The surface covered by the binder was a patch of loops, helices and strands on a bacterial SMODS-associated and fused to various effectors domain-containing protein. It mixed nonpolar and aromatic side chains with polar and charged ones. The binder was a helical minibinder of 68 residues.

Target sequence: MISNLCTASGKIYEIGKLVPSHHQYVDRLYQFDYVPDELSGCLHIKTHGDDKMINEDEVCFSFDSDQDIDVFILYPDKQPFLPKWLIEFERKRMNVTRMDSMASNLKGYFSIYKKQYKKGPVVLFGNSPSSMLAQNWYVETKGANYCMYSVCIKPAIDERF

Starting binder: PSIDDLPPEDREILRLRIEFVREYRDYSEKPLEKVMEFLLDSAALILSENGRAGLERAFARILEAARQ

Every complex described here was modelled, and every binding outcome was predicted from those models rather than measured. The starting design, which served as the first lead, could not be placed on the target with confidence.

## Round 1: Ala43→Gly

When Ala43→Gly went into the binder's second helix, predicted affinity for the target fell. Neither version had a reliable position on the target, so contacts could not explain the drop. Glycine's flexibility may have destabilised the helix. The starting design remained the current lead.

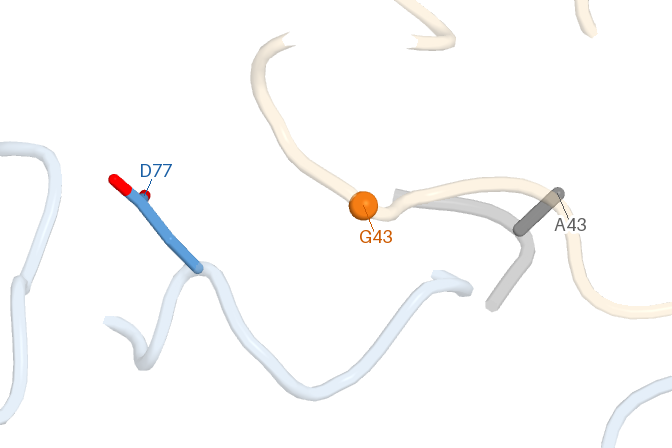
Binder edit Ala43→Gly with target Asp77, showing the old side chain in gray, the new one in orange and the target in blue. In every panel, a dashed line is a polar contact in that particular model; the text counts only contacts that most of the models share.

## Round 2: Glu19→Ala

The Glu19→Ala edit in the first helix seemed to help predicted binding. With glutamate the binder's placement had been uncertain; with alanine it settled onto the target, and the new methyl group just grazed target Leu133. So light a contact suggested that the benefit came mainly from removing a long, charged side chain beside a nonpolar one. The edit was carried forward.

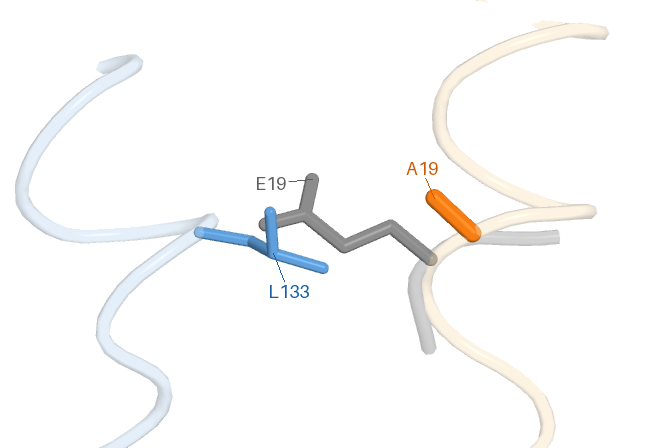
Binder edit Glu19→Ala beside target Leu133.

## Round 3: Ser42→Ala

Under the Ser42→Ala variant, the modelled interaction was strongly disfavoured. Serine, on the second helix, had rested against target Tyr113, and without its hydroxyl the binder no longer docked convincingly. Alanine normally suits a helix, so the loss pointed to a role for the polar group, although no hydrogen bond to the target had appeared. The edit was dropped.

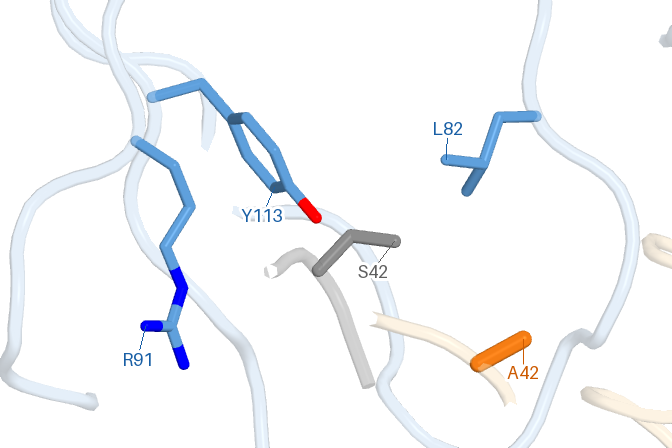
Binder edit Ser42→Ala with target Leu82, Arg91 and Tyr113.

## Round 4: Phe38→Tyr

Phe38→Tyr was worth noting, because it greatly improved predicted binding. On the second helix, phenylalanine had lain against target Leu82, Leu86, Ile87 and Tyr113. Tyrosine kept the contacts with Ile87 and Tyr113, added one with target Arg91, and hydrogen-bonded to the backbone of target Phe89 and Arg91. The added hydroxyl probably anchored the ring where nonpolar surface met available backbone groups.

The first helix adjusted too. Binder Arg17 moved its hydrogen bond from the backbone of target Pro80 to that of Asp77, and binder Ala19 and Glu23 settled against target Leu133. Binder Glu9 lost its packing and salt bridge with target Lys78. The design with Ala19 and Tyr38 became the current lead.

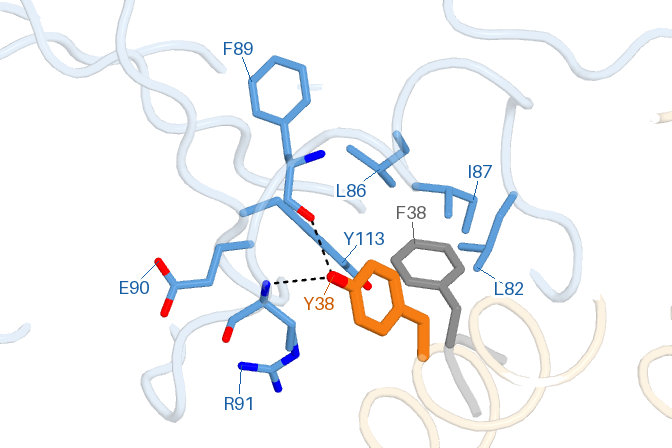
Binder edit Phe38→Tyr among target Leu82, Ile87, Phe89, Arg91 and Tyr113.

## Round 5: Ser42→Ala

Ser42→Ala, this time alongside Tyr38, gave what was predicted to be a far poorer binder than the current lead. Serine had only brushed target Asp77, Ser111 and Tyr113, yet replacing it again left the complex ill-defined. Those faint contacts did not explain so large an effect, but the hydroxyl had now mattered in both backgrounds. Serine stayed.

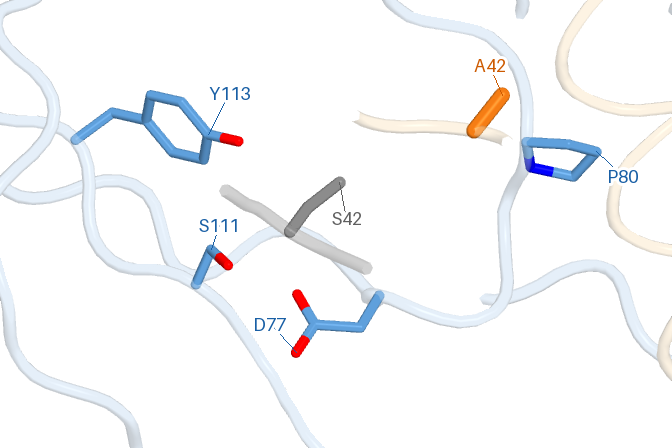
Binder edit Ser42→Ala with target Asp77, Pro80, Ser111 and Tyr113.

## Round 6: Glu23→Met

As for Glu23→Met, the modelled binder held the target much more loosely. Glutamate, on the first helix, had leaned on target Leu133, whereas the methionine variant found no dependable binding position. Methionine would ordinarily suit a leucine neighbour, so glutamate's charge or polarity probably contributed something beyond packing. The current lead was unchanged.

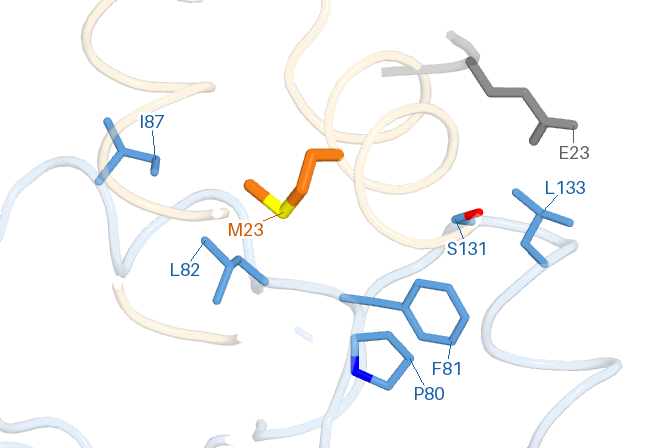
Binder edit Glu23→Met with target residues including Phe81, Ser131 and Leu133.

## Round 7: Glu23→Asn

When Glu23→Asn was put into the binder, computed affinity fell sharply. Glutamate's contact with target Leu133 gave way to an uncertain placement of the whole binder. Asparagine is polar but shorter and neutral, which suggested that polarity alone could not replace glutamate's reach or charge. The edit was discarded.

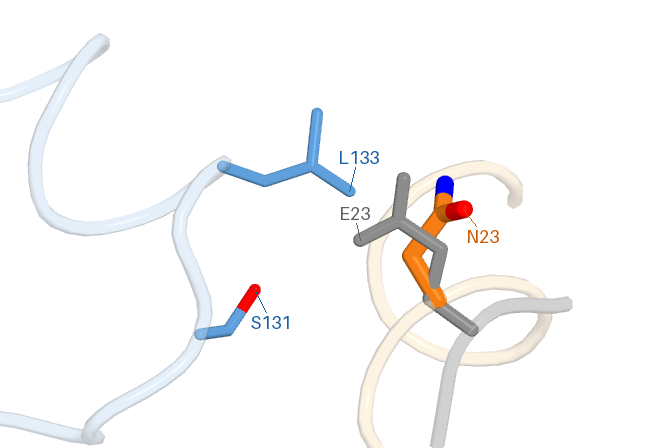
Binder edit Glu23→Asn near target Ser131 and Leu133.

## Round 8: Arg17→Val

The Arg17→Val edit appeared to hurt predicted binding badly. From the first helix, arginine had lain along target Pro80 and hydrogen-bonded to the backbone of Asp77 in the same loop. With valine, no trustworthy complex emerged. Its short, branched side chain cannot donate a hydrogen bond, so it plausibly left that loop unheld. Arginine was retained.

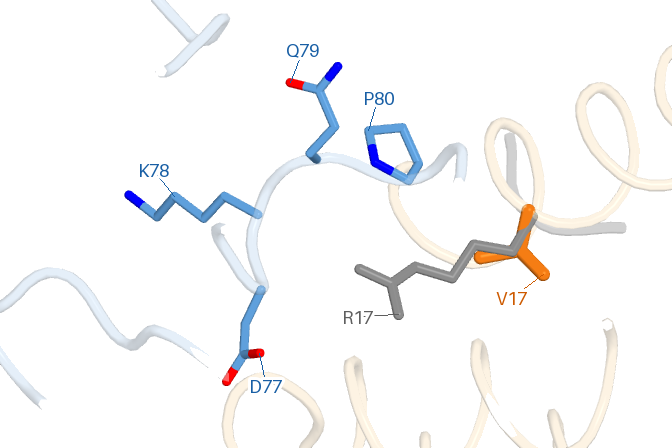
Binder edit Arg17→Val with target Asp77, Lys78, Gln79 and Pro80.

## Round 9: Leu16→Pro

Under Leu16→Pro, interaction with the target was predicted to be heavily disfavoured. Leucine had nestled against target Pro80, Phe81 and Trp137, a hydrophobic cluster, and the proline variant had no clear docking position. Proline probably both removed that packing and distorted the first helix, since it lacks the backbone amide hydrogen that helices use. The edit was not kept.

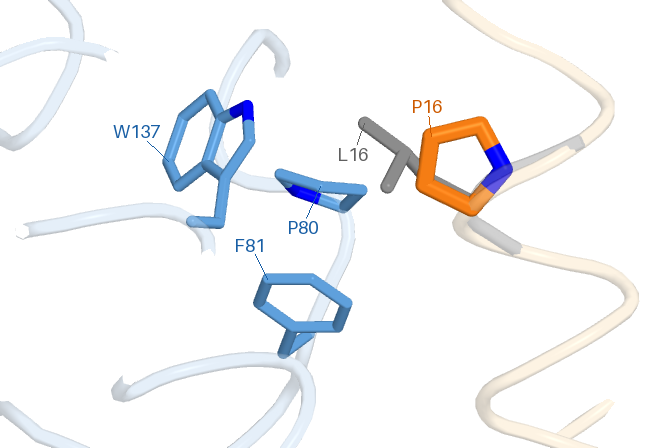
Binder edit Leu16→Pro with target Pro80, Phe81 and Trp137.

## Round 10: Arg17→Pro

Arg17→Pro merited a note, because it severely impaired modelled binding. Where arginine had engaged target Pro80 and the Asp77 backbone, no contacts could be reliably assigned to proline. Helix distortion was possible, but the valine result suggested that losing arginine's side chain was damaging enough. The current lead stood.

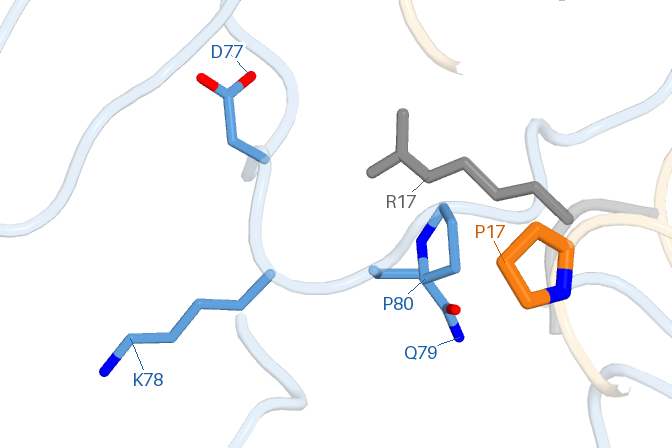
Binder edit Arg17→Pro alongside target Asp77 through Pro80.

## Round 11: Glu23→Ala

With Glu23→Ala, the design was expected to be a far poorer binder than the current lead. Trimming the side chain that had met target Leu133 left the binder without a settled position. Alanine favours helices, so the loss more likely reflected the missing carboxylate, which methionine and asparagine also lacked. The substitution that had helped one turn away, at binder position 19, was rejected here.

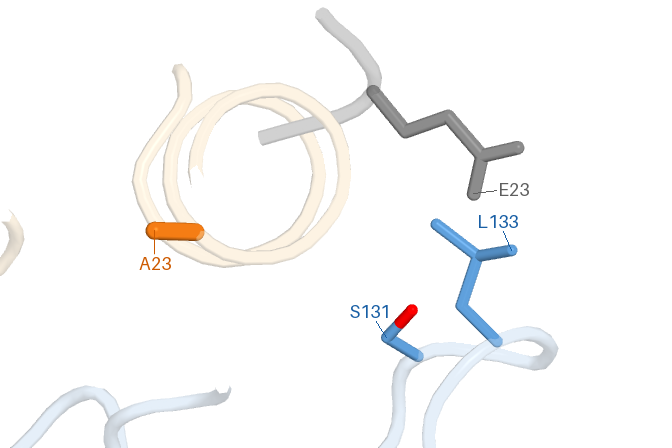
Binder edit Glu23→Ala near target Ser131 and Leu133.

## Round 12: Phe20→Tyr

In the case of Phe20→Tyr, the binder was predicted to hold the target about as well as the current lead. The ring, on the first helix, still met target Phe81 and Ser131, and tyrosine added a hydrogen bond to the backbone of target Leu82.

Elsewhere, binder Glu23 gained contact with target Ser131 and a hydrogen bond to the backbone of target Met132. The backbone of binder Asp41 bonded to target Arg91, while binder Ser28 left target Lys84. The new bonds may only have repaid the cost of taking polar groups out of water. Phenylalanine stayed.

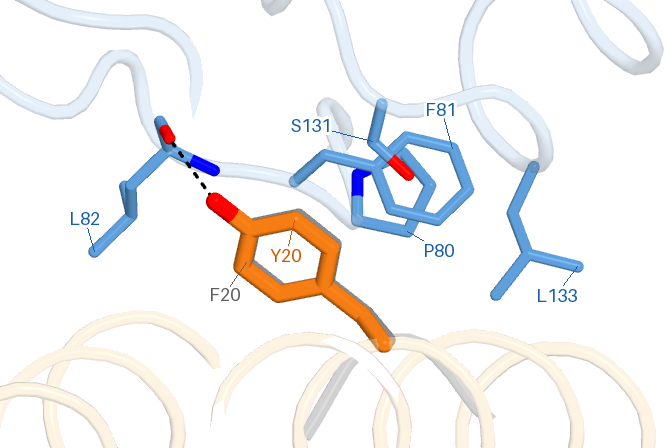
Binder edit Phe20→Tyr among target Phe81, Leu82 and Ser131.

## Round 13: Pro31→Ile

When Pro31→Ile went into the second helix, predicted affinity rose. Proline had only skimmed target Ile87, and isoleucine made no persistent contact with the target, so the benefit appeared indirect. Binder Tyr24 now met target Ile87, and binder Tyr38 met target Leu82. Meanwhile binder Tyr27 parted from target Ser131, and binder Ser28 and Lys30 from target Lys84.

Replacing the rigid proline may have let the helices sit better on the target's nonpolar side chains. Ile31 joined Ala19 and Tyr38 in the current lead.

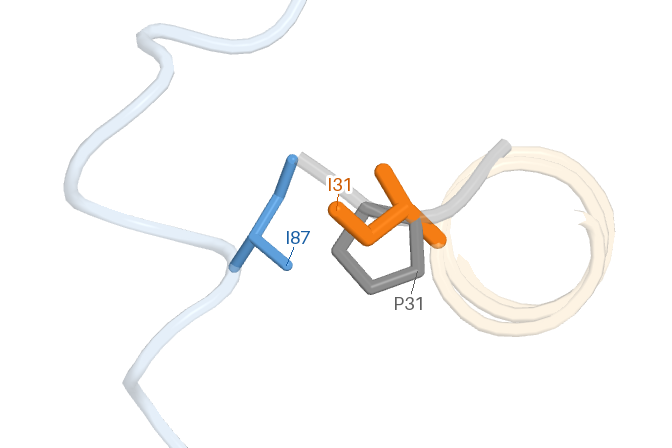
Binder edit Pro31→Ile with target Ile87.

## Round 14: Lys34→Arg

The Lys34→Arg edit seemed to do next to nothing for predicted binding. From the second helix, both residues lay against target Ile87 and hydrogen-bonded to its backbone. Either long, positively charged side chain could apparently do this job. Lysine remained in the current lead.

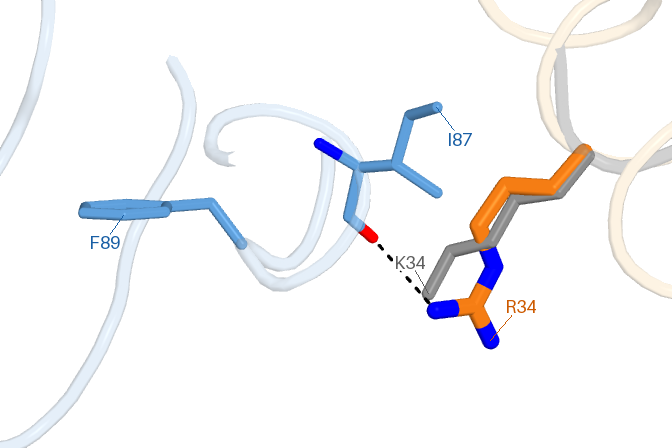
Binder edit Lys34→Arg beside target Ile87 and Phe89.

## Round 15: Arg17→Phe

Under the Arg17→Phe variant, the computed interaction was strongly disfavoured. Arginine's hold on target Pro80 and the Asp77 backbone was replaced by an unresolved binding position. An aromatic ring can pack well against proline, so bulk alone seemed insufficient. Like valine and proline, phenylalanine lacked arginine's charge and side-chain hydrogen-bond donors. The edit was dropped.

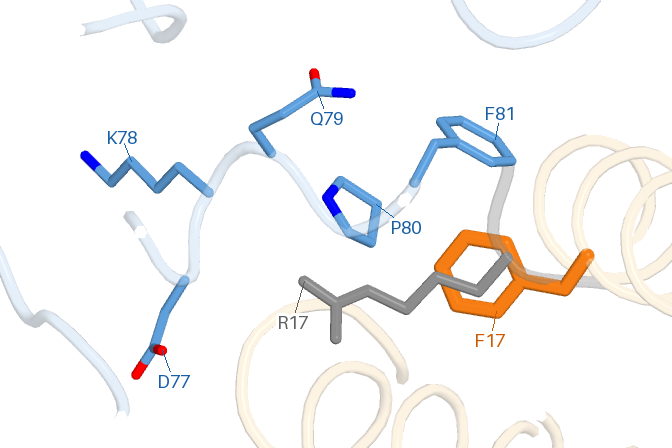
Binder edit Arg17→Phe alongside target Asp77 through Phe81.

## Round 16: Phe20→Leu

Phe20→Leu was worth a look, because it greatly impaired predicted binding. Phenylalanine had spanned target Phe81, Leu82 and Ser131, whereas leucine reached only Phe81, and binder Glu23 lost touch with target Leu133. New hydrogen bonds, from binder Arg17 to the backbone of target Gln79 and between the backbone of binder Asp41 and target Arg91, did not compensate. Since tyrosine had been tolerated, the site appeared to need a broad, flat ring. Phenylalanine was kept.

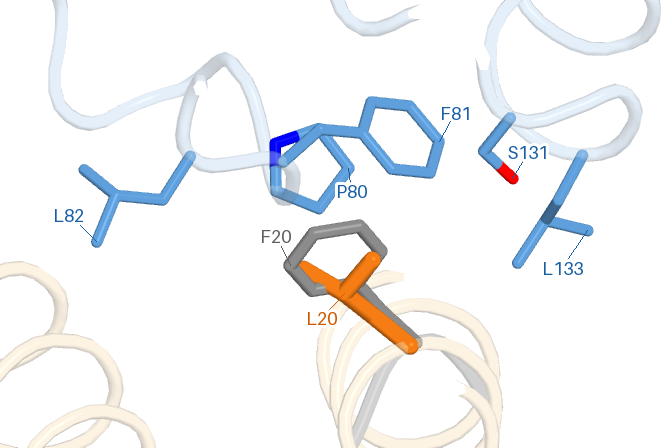
Binder edit Phe20→Leu among target Phe81, Leu82, Ser131 and Leu133.

## Round 17: Ala19→Tyr

Ala19→Tyr gave what was expected to be a poorer binder than the current lead. Tyrosine rested on target Leu133 as alanine had, but binder Glu23 lost its own contact with that leucine. The backbone of binder Asp41 gained a hydrogen bond to target Arg91. The large ring may have crowded its neighbour, and together with the glutamate result it suggested a preference for a small residue here. Alanine stayed.

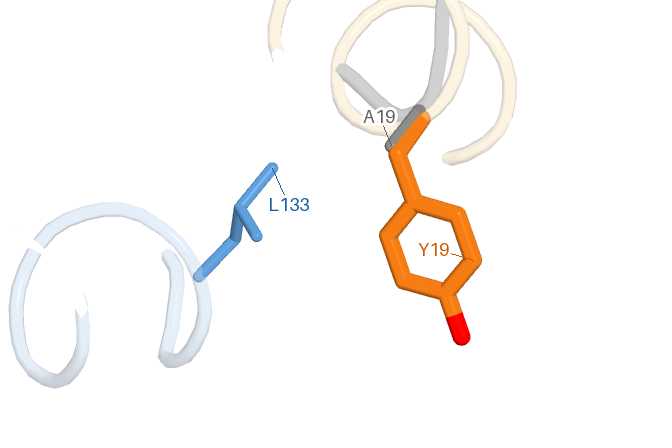
Binder edit Ala19→Tyr beside target Leu133.

## The final design and the target's preferences

The best design overall carried Glu19→Ala, Pro31→Ile and Phe38→Tyr. It was predicted to bind far better than the start, and its interface was modelled with confidence.

Final binder: PSIDDLPPEDREILRLRIAFVREYRDYSEKILEKVMEYLLDSAALILSENGRAGLERAFARILEAARQ

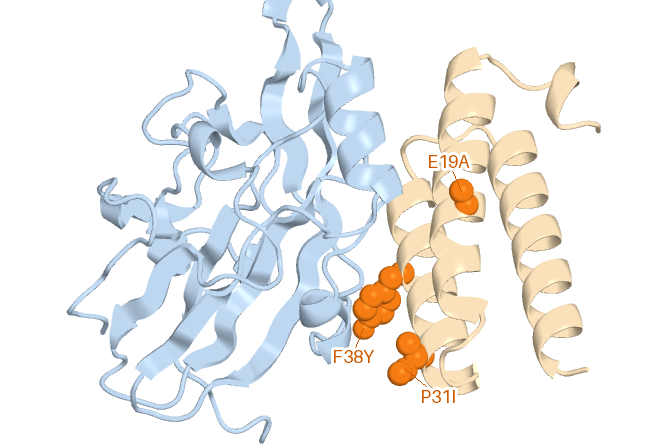
The whole final complex, with the target in pale blue, the binder in pale orange and the edited side chains Ala19, Ile31 and Tyr38 as orange spheres.

On the binder's first helix, the predictions favoured nonpolar Leu16 against target Pro80, Phe81 and Trp137, and Arg17 as a long hydrogen-bond donor to the backbone of target Asp77. Position 19 did best with a small side chain beside target Leu133, and position 20 with an aromatic ring across target Phe81, Leu82 and Ser131. Position 23 preferred glutamate, which in the final model touched target Leu133 and hydrogen-bonded to Ser131.

On the second helix, they favoured Tyr38, which combined packing against target Leu82, Arg91 and Tyr113 with hydrogen bonds to the backbone of Phe89 and Arg91. Lysine or arginine served at position 34, serine beat alanine at 42, and isoleucine beat proline at 31, apparently indirectly. Binder Tyr24 and Val35 also covered target Ile87, and binder Leu39 met target Leu82. In the following loop, binder Leu45 met target Asn95 and Tyr109, and binder Ile46 met target Asp77. These supporting positions were never varied.

The predictions argued against proline at binder positions 16 and 17, nonpolar replacements for Arg17, glutamate or tyrosine at 19, leucine at 20, neutral replacements for Glu23, alanine at 42 and glycine at 43. Overall, they favoured covering the target's nonpolar patch while keeping polar side chains that reached the backbone around it.